Tuning a minibinder against a Rap1a domain protein

The target is a Rap1a immunity protein domain-containing protein from Rhizobiaceae, and the sequence used here may be just one domain of it. Its binding site is mostly helical, with tyrosines and small residues lying among charged side chains.

Target sequence: MRAGIANEILRAACAATVALPLVSEAALAERADISNHAMLGKMDPDERYPFIAGIIEGIAYHRYKAGGKDSQAMNCVYDWFYDDAKAVDQIYESFAEFPDYPPASVIDALVSRKCGKQ

Starting minibinder, 69 residues: VFPGLSRKELMEIFEELMRKARKKAKNLDRFFEQVRKFRADQFYYIRNGDIEGLRRLTLKSEEYLRSLQ

Modelled complex:
């Protein structure tokens, strides 16, 4: 459906913008959006801890279920994250070391080093 | 019961309550479902700047912990 002259001008401006190499930028933006550096950079600083804690809780629950509902594998993750004063700092250090990886992938690798692989 | 506390203080109390609840919970599937719901609400309240919501969440978390006694 055609609109007035203002809409045709906007469509022409959009068409001129299509000449840019947007495909490469869109692909880079999508990859950057799943990286821990990009995701954490978009967050309010106060959202970061709950975000990390949620990932830890998901990993802990997965270990519990995968272990046949044995709490021991789960407890290692919880005891490290909640009771080790350095755990959050270690997670952030791992993010800085691997800035292009998704947060859950980085945290899962660190948990595997602390608590063993599933 | 948490009047006058900052966002950070409310979040710290919530974390301590969840730490205690995990140790006391007998049904871990139910515990994890409850934690998931609490985290979703926490994110919503933080993102919207809703400190009263965070206060209510902390109260609900304390009530949940007491229910595990």
């Amino acid at each position: 459906m055609r609109a007035g002259i203002a809409n045709e001008i906007l469509r022409a401006a959009c068409a001129a913008t299509v000449a840019l190499p947007l495909v490469s930028e869109a692909a880079l933006a999508e990859r950057a959006d799943i990286s821990n550096h990009a995701m954490l950079g978009k967050m309010d600083p106060d959202e970061r801890y709950p975000f990390i804690a949620g990932i830890i809780e998901g990993i802990a629950y997965h270990r519990y279920k995968a272990g046949g509902k044995d709490s021991q594998a789960m407890n290692c993750v919880y005891d490290w994250f909640y009771d080790d004063a350095k755990a959050v700092d270690q997670i952030y250090e791992s993010f800085a070391e691997f800035p292009d990886y998704p947060p859950a992938s980085v945290i899962d690798a660190l948990v595997s080093r602390k608590c063993g692989k599933q | 019961v948490f009047p006058g506390l900052s966002r950070k203080e409310l979040m710290e109390i919530f974390e301590e309550l969840m730490r205690k609840a995990r140790k006391k919970a007998k049904n871990l599937d139910r515990f994890f479902e409850q934690v998931r719901k609490f985290r979703a609400d926490q994110f919503y309240y933080i993102r919207n700047g809703d400190i009263e919501g965070l206060r209510r969440l902390t109260l609900k978390s304390e009530e949940y912990l007491r229910s595990l006694q």

All structures here come from models, and every effect on binding is predicted from those structures rather than measured.

The binder starts with two helices against the site. Helix 1 presents R7, M11, E15, R19 and R22, while helix 2 presents L28, D29, F32, V35, R39, Q42, F43, I46 and R47. Each candidate is made from the current lead, the best design so far, and its mutations are carried forward only if it ranks higher.

1. D29L sends predicted affinity sharply down. In the starting design, this helix 2 aspartate hydrogen-bonds to target Y61 and forms a salt bridge with target K69. Leucine can do neither, which may be why the mutant has no reliable placement on the target.

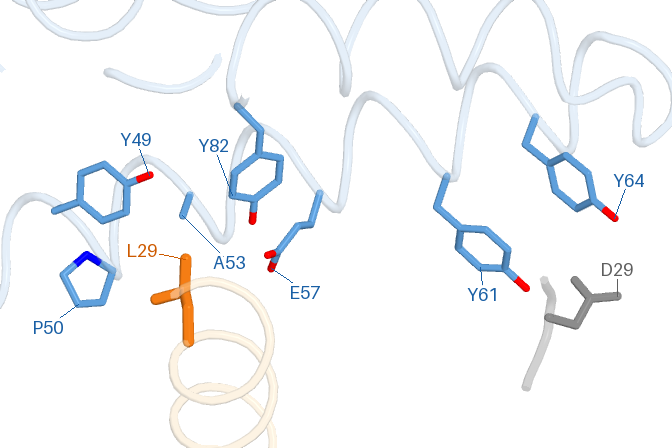
D29L overlaid on the earlier pose, with the old side chain gray, the new one orange and target residues, including E57, Y61 and Y64, blue. Dashes in these pictures mark polar contacts in a single prediction; the text counts only contacts that most of the models share.

2. When it comes to F43Y, predicted binding gets worse. The helix 2 phenylalanine rests against target P50 and F51, whereas tyrosine lies against target E47 instead. The added hydroxyl probably suits that nonpolar patch poorly.

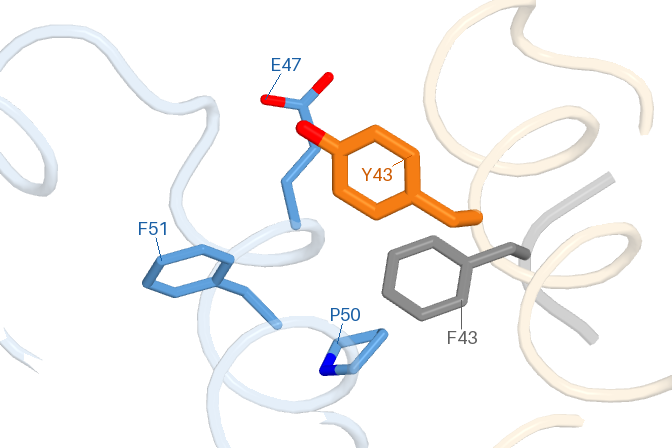
F43Y beside target E47, P50 and F51.

3. The binder receives D29A, and the computed outcome is a steep decline in binding. Alanine cannot keep the polar links to target Y61 and K69, and no dependable pose emerges. Since a small replacement fares as badly as leucine, lost chemistry seems a likelier cause than crowding.

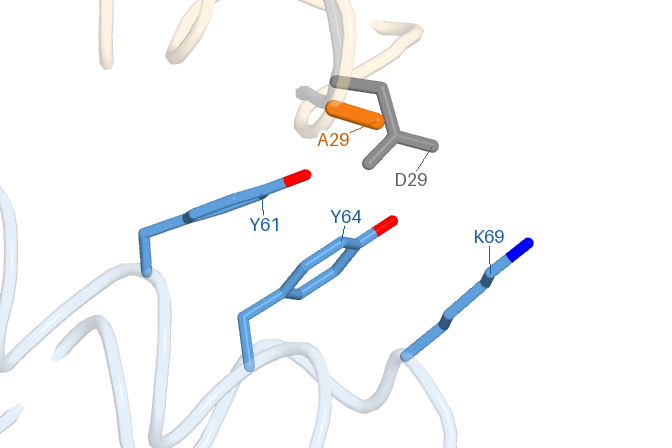
D29A with target Y61, Y64 and K69.

4. Predicted binding after K23A is worse than that of the current lead. This helix 1 lysine only grazes target D83, and alanine makes no lasting contact. A loose attraction between opposite charges may be lost, though so marginal a contact explains little.

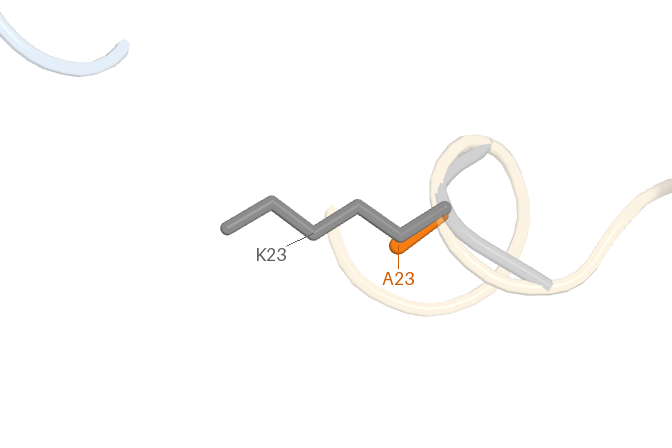
K23A, with the old binder overlaid on the new pose and no target residue close enough to draw.

5. The R19K mutant should bind about as well as the current lead, so it is not kept. On helix 1, arginine lies against target Y82, hydrogen-bonds to its backbone and pairs with target D83. Lysine retains only the salt bridge, suggesting that the other contacts add little.

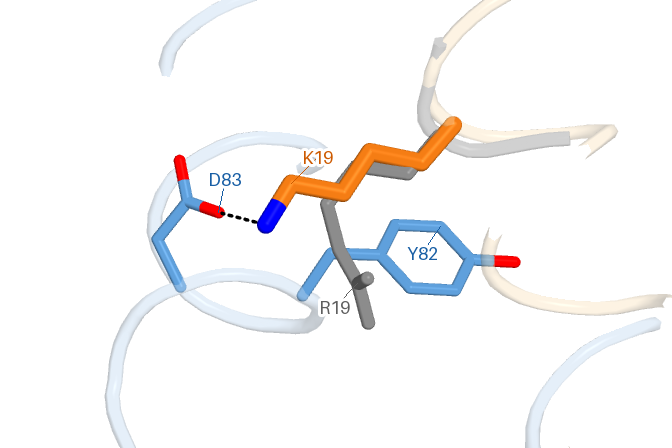
R19K next to target Y82 and D83.

6. As for A21V, the binder is predicted to hold the target more tightly, and this becomes the current lead. Neither residue at this helix 1 position makes steady target contact. Elsewhere, binder F31 gains packing against target Y78, binder F32 meets target Y64, and binder D29 moves its hydrogen bond from target Y61 to Y64. The larger valine may act indirectly, adjusting how the helices sit.

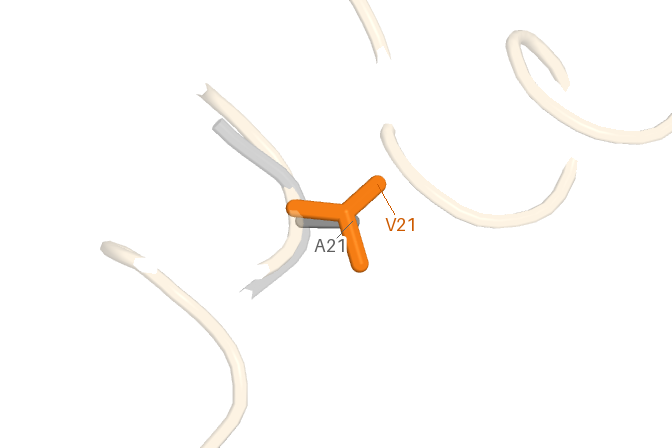
A21V, with no target residue near enough to show.

7. R39Y brings a large drop in predicted affinity. The helix 2 arginine forms a salt bridge with target E57 and a hydrogen bond with target Y82. With tyrosine, the binder cannot be placed with confidence, plausibly because a neutral, rigid ring cannot replace a flexible, positive side chain.

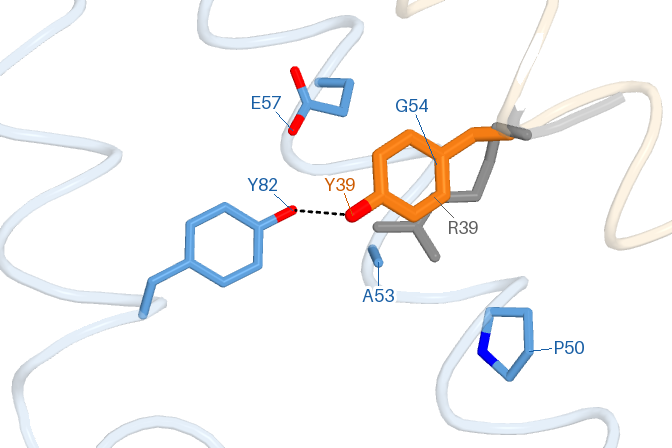
R39Y among target P50, A53, G54, E57 and Y82.

8. With F32L, modelled binding gets far worse. This helix 2 phenylalanine nestles among target A60, Y61, Y64, M74 and Y78, while the mutant finds no convincing pose. Leucine is also hydrophobic, so the pocket seems to need the size or flat face of the ring as well.

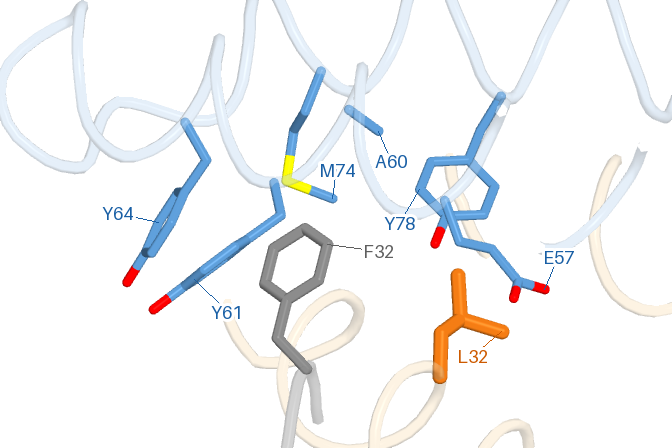
F32L overlaid on the earlier pose, near target A60, Y61, Y64, M74 and Y78.

9. Two changes are made to helix 1, R19Y+R22I, and the predicted result is a large decline. In the current lead, binder R19 leans on target Y82, while binder R22 engages target N75 by hydrogen bond, Y78 by packing and D79 by salt bridge. The mutant's pose is uncertain. Losing positive charge near an acidic patch may matter, but neither mutation can be blamed alone.

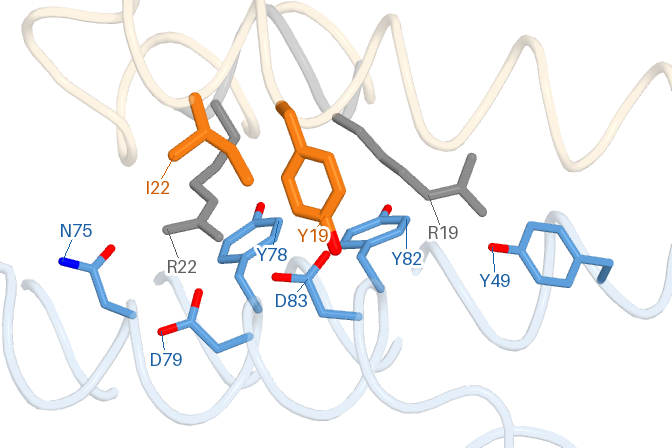
R19Y+R22I overlaid on the earlier pose, near target N75, Y78, D79, Y82 and D83.

10. Binding after D29W is expected to be far worse than that of the current lead. The aspartate's hydrogen bond to target Y64 and salt bridge to target K69 give way to an unsettled pose. Small, aliphatic and aromatic replacements have all fared poorly, which points to the carboxylate itself.

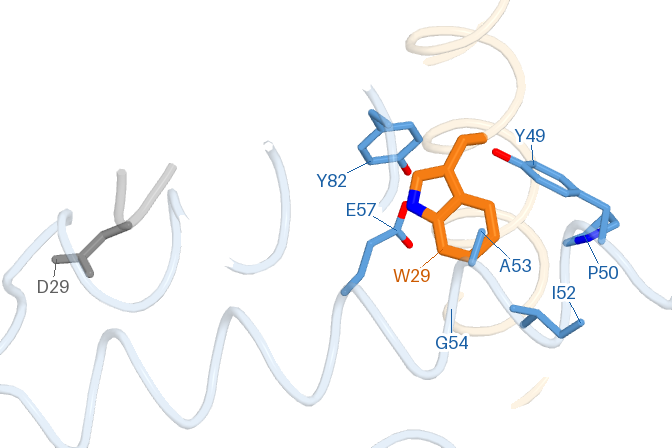
D29W overlaid on the earlier pose, with target residues including Y49, P50, E57 and Y82.

11. The P3E mutant should bind more avidly than the current lead, and it takes over, carrying A21V along. This loop position has no steady target contact before or after. Binder R39 newly packs against target P50, but the contacts do not clearly explain the gain.

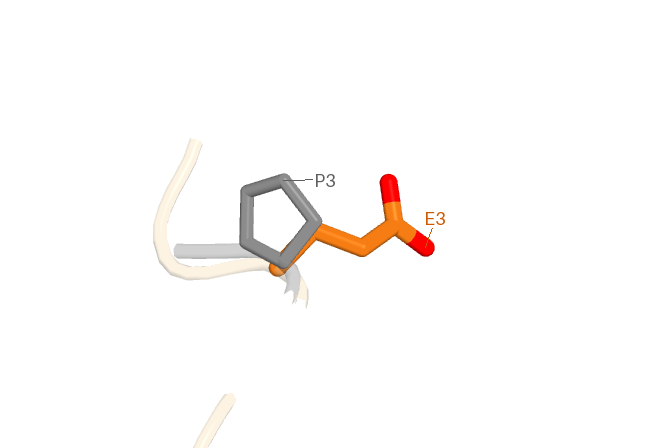
P3E, with the old binder overlaid on the new pose and no target residue within drawing range.

12. As for R47K, the predicted grip on the target loosens. Arginine and lysine both form a salt bridge from helix 2 to target E47, so the contacts leave the decline unexplained. Preserving a charge does not guarantee the same result.

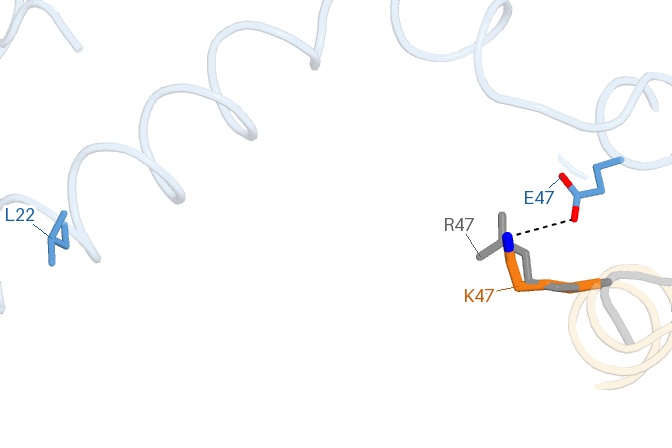
R47K with target L22 and E47.

13. Q42R pushes computed affinity far down. The helix 2 glutamine sits against target P50, and the arginine version yields no trustworthy pose. A longer, charged side chain may be hard to fit against that nonpolar ring.

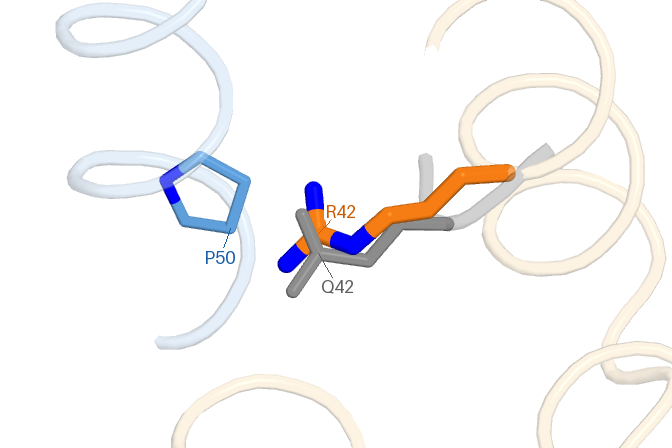
Q42R beside target P50.

14. When it comes to F31Y+R39Y, predicted binding gets much worse. On helix 2, binder Y31 keeps the packing against target Y78 and adds hydrogen bonds to target E57 and Y78. Binder Y39 touches target A53 and E57 but lacks arginine's polar links, and binder R19 and R22 lose their salt bridges. The new contacts apparently cannot offset these losses.

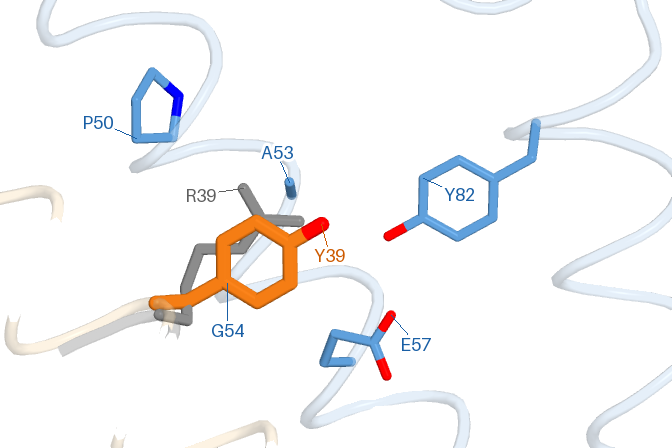
The R39Y mutation of this pair, with target P50, A53, G54, E57 and Y82.

15. R39Y is made alone again, now alongside the retained P3E, and the predicted outcome is a large decline. Tyrosine lies across target P50, A53 and E57, without the salt bridge to E57 or the hydrogen bond to target Y82. Binder R22 also loses its links to target N75 and D79. The drop thus occurs without F31Y, and packing seems a poor substitute for charge here.

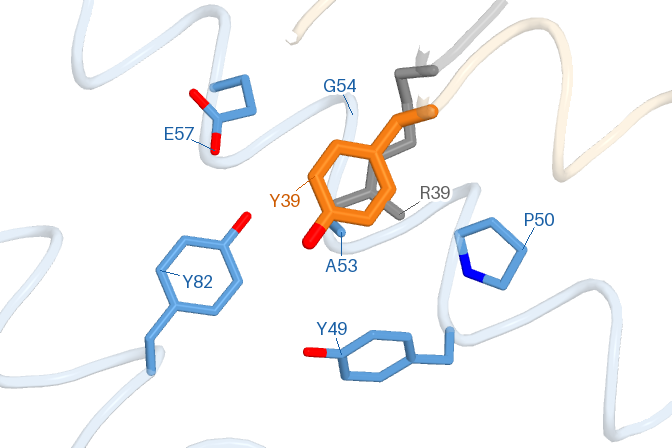
R39Y with target Y49, P50, A53, G54, E57 and Y82.

16. Modelled binding after A40I is worse than that of the current lead. Neither side chain at this helix 2 position steadily touches the target, yet binder R19, R22 and D29 lose polar links to target D83, N75 and Y64, respectively. The added bulk may shift the binder's seating.

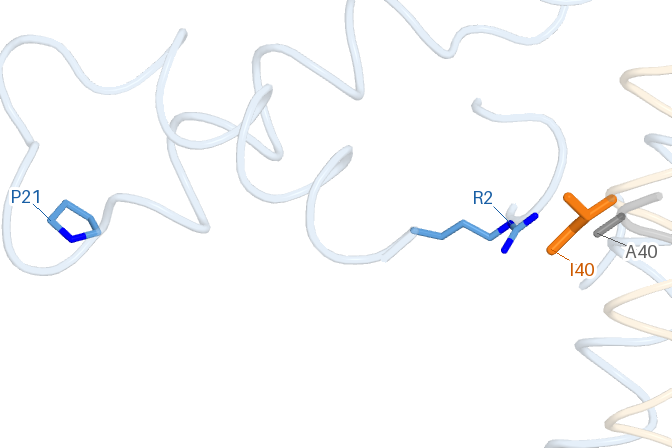
A40I with target R2 and P21.

17. The R36L+R47K mutant should bind more avidly, and it becomes the current lead. Where binder R36 had no steady contact, L36 packs from helix 2 against target E57 and Y61. Binder K47 keeps the salt bridge to target E47 and adds packing there, while binder R39 settles against target G54 and E57. Because R47K alone set the same lead back, leucine probably drives the gain by covering unused surface.

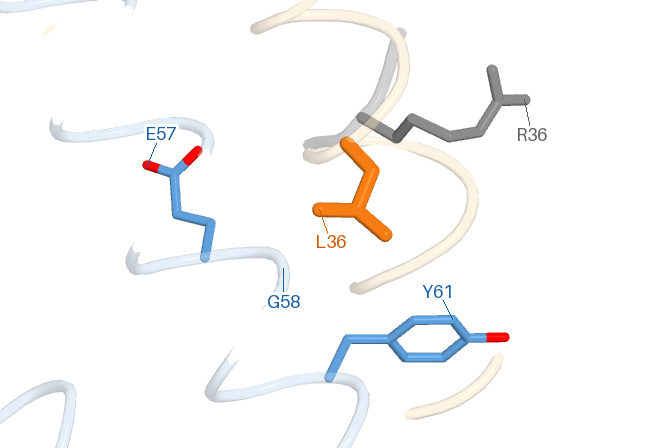
The R36L mutation of this pair, with target E57, G58 and Y61.

18. As for F32H, the binder is predicted to hold on much more loosely. Histidine still meets target Y61, Y64 and M74 but loses target A60, and binder R39 loses its salt bridge to target E57. A smaller, more polar ring appears to fill this pocket inadequately, consistent with the size argument for leucine.

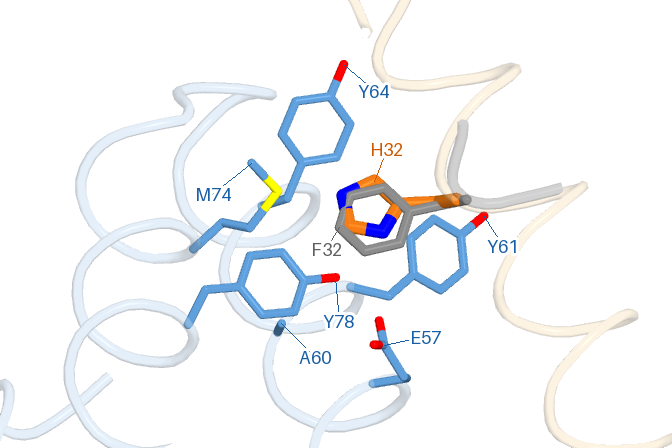
F32H among target E57, A60, Y61, Y64, M74 and Y78.

19. V21A+K47R, which restores two starting residues, sends predicted affinity sharply down. Binder position 21 still has no steady target contact, and position 47 keeps its contacts with target E47. However, binder D29 loses its hydrogen bond to target Y64 and its packing against target K69. That fits an indirect role for valine, although this candidate does not separate the two mutations.

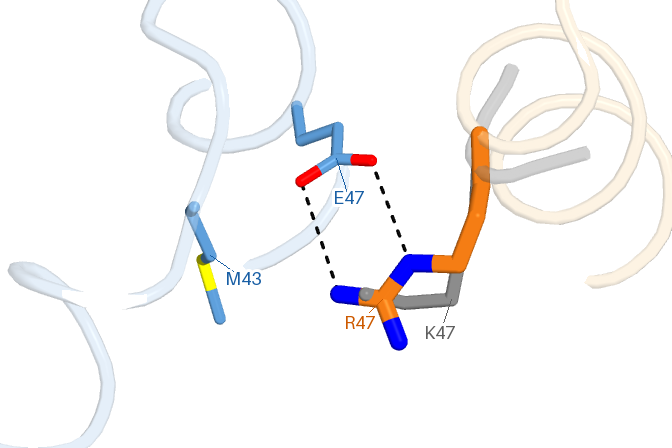
The K47R mutation of this pair, with target M43 and E47.

The best design overall is candidate 17, which carries P3E+A21V+R36L+R47K. It is predicted to bind far better than the starting design, and its interface is modelled with confidence.

Final sequence: VFEGLSRKELMEIFEELMRKVRKKAKNLDRFFEQVLKFRADQFYYIKNGDIEGLRRLTLKSEEYLRSLQ

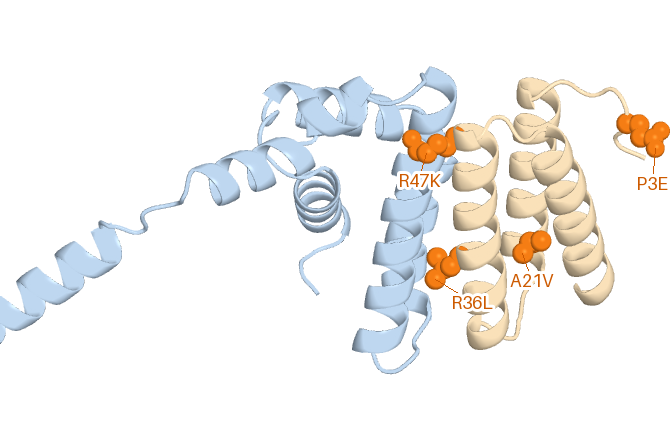
The final complex, with the target pale blue, the binder pale orange and side chains that differ from the start as orange spheres.

So what does this target want? The predictions favor an interface carried by binder helix 2, with aspartate at 29 to meet target K69 and Y64, phenylalanine at 32 to fill the pocket of target A60, Y61, Y64 and M74, and arginine at 39 to pair with target E57. Around these, they favor binder L36 against target Y61, and binder Q42 and F43 against target P50. A positive residue at binder 47 pairs with target E47, though lysine shows no advantage by itself.

On helix 1, binder R7 pairs with target D44 and D46, and binder R22 lies against target Y78 and Y82, but neither is tested alone. Binder position 19 accepts lysine or arginine, and binder V21 and E3 appear to help indirectly. The predictions argue against removing the charge at binder 23, 29 or 39, shrinking or adding polarity to binder F32, adding a hydroxyl to binder F43, and placing isoleucine at binder 40 or arginine at binder 42.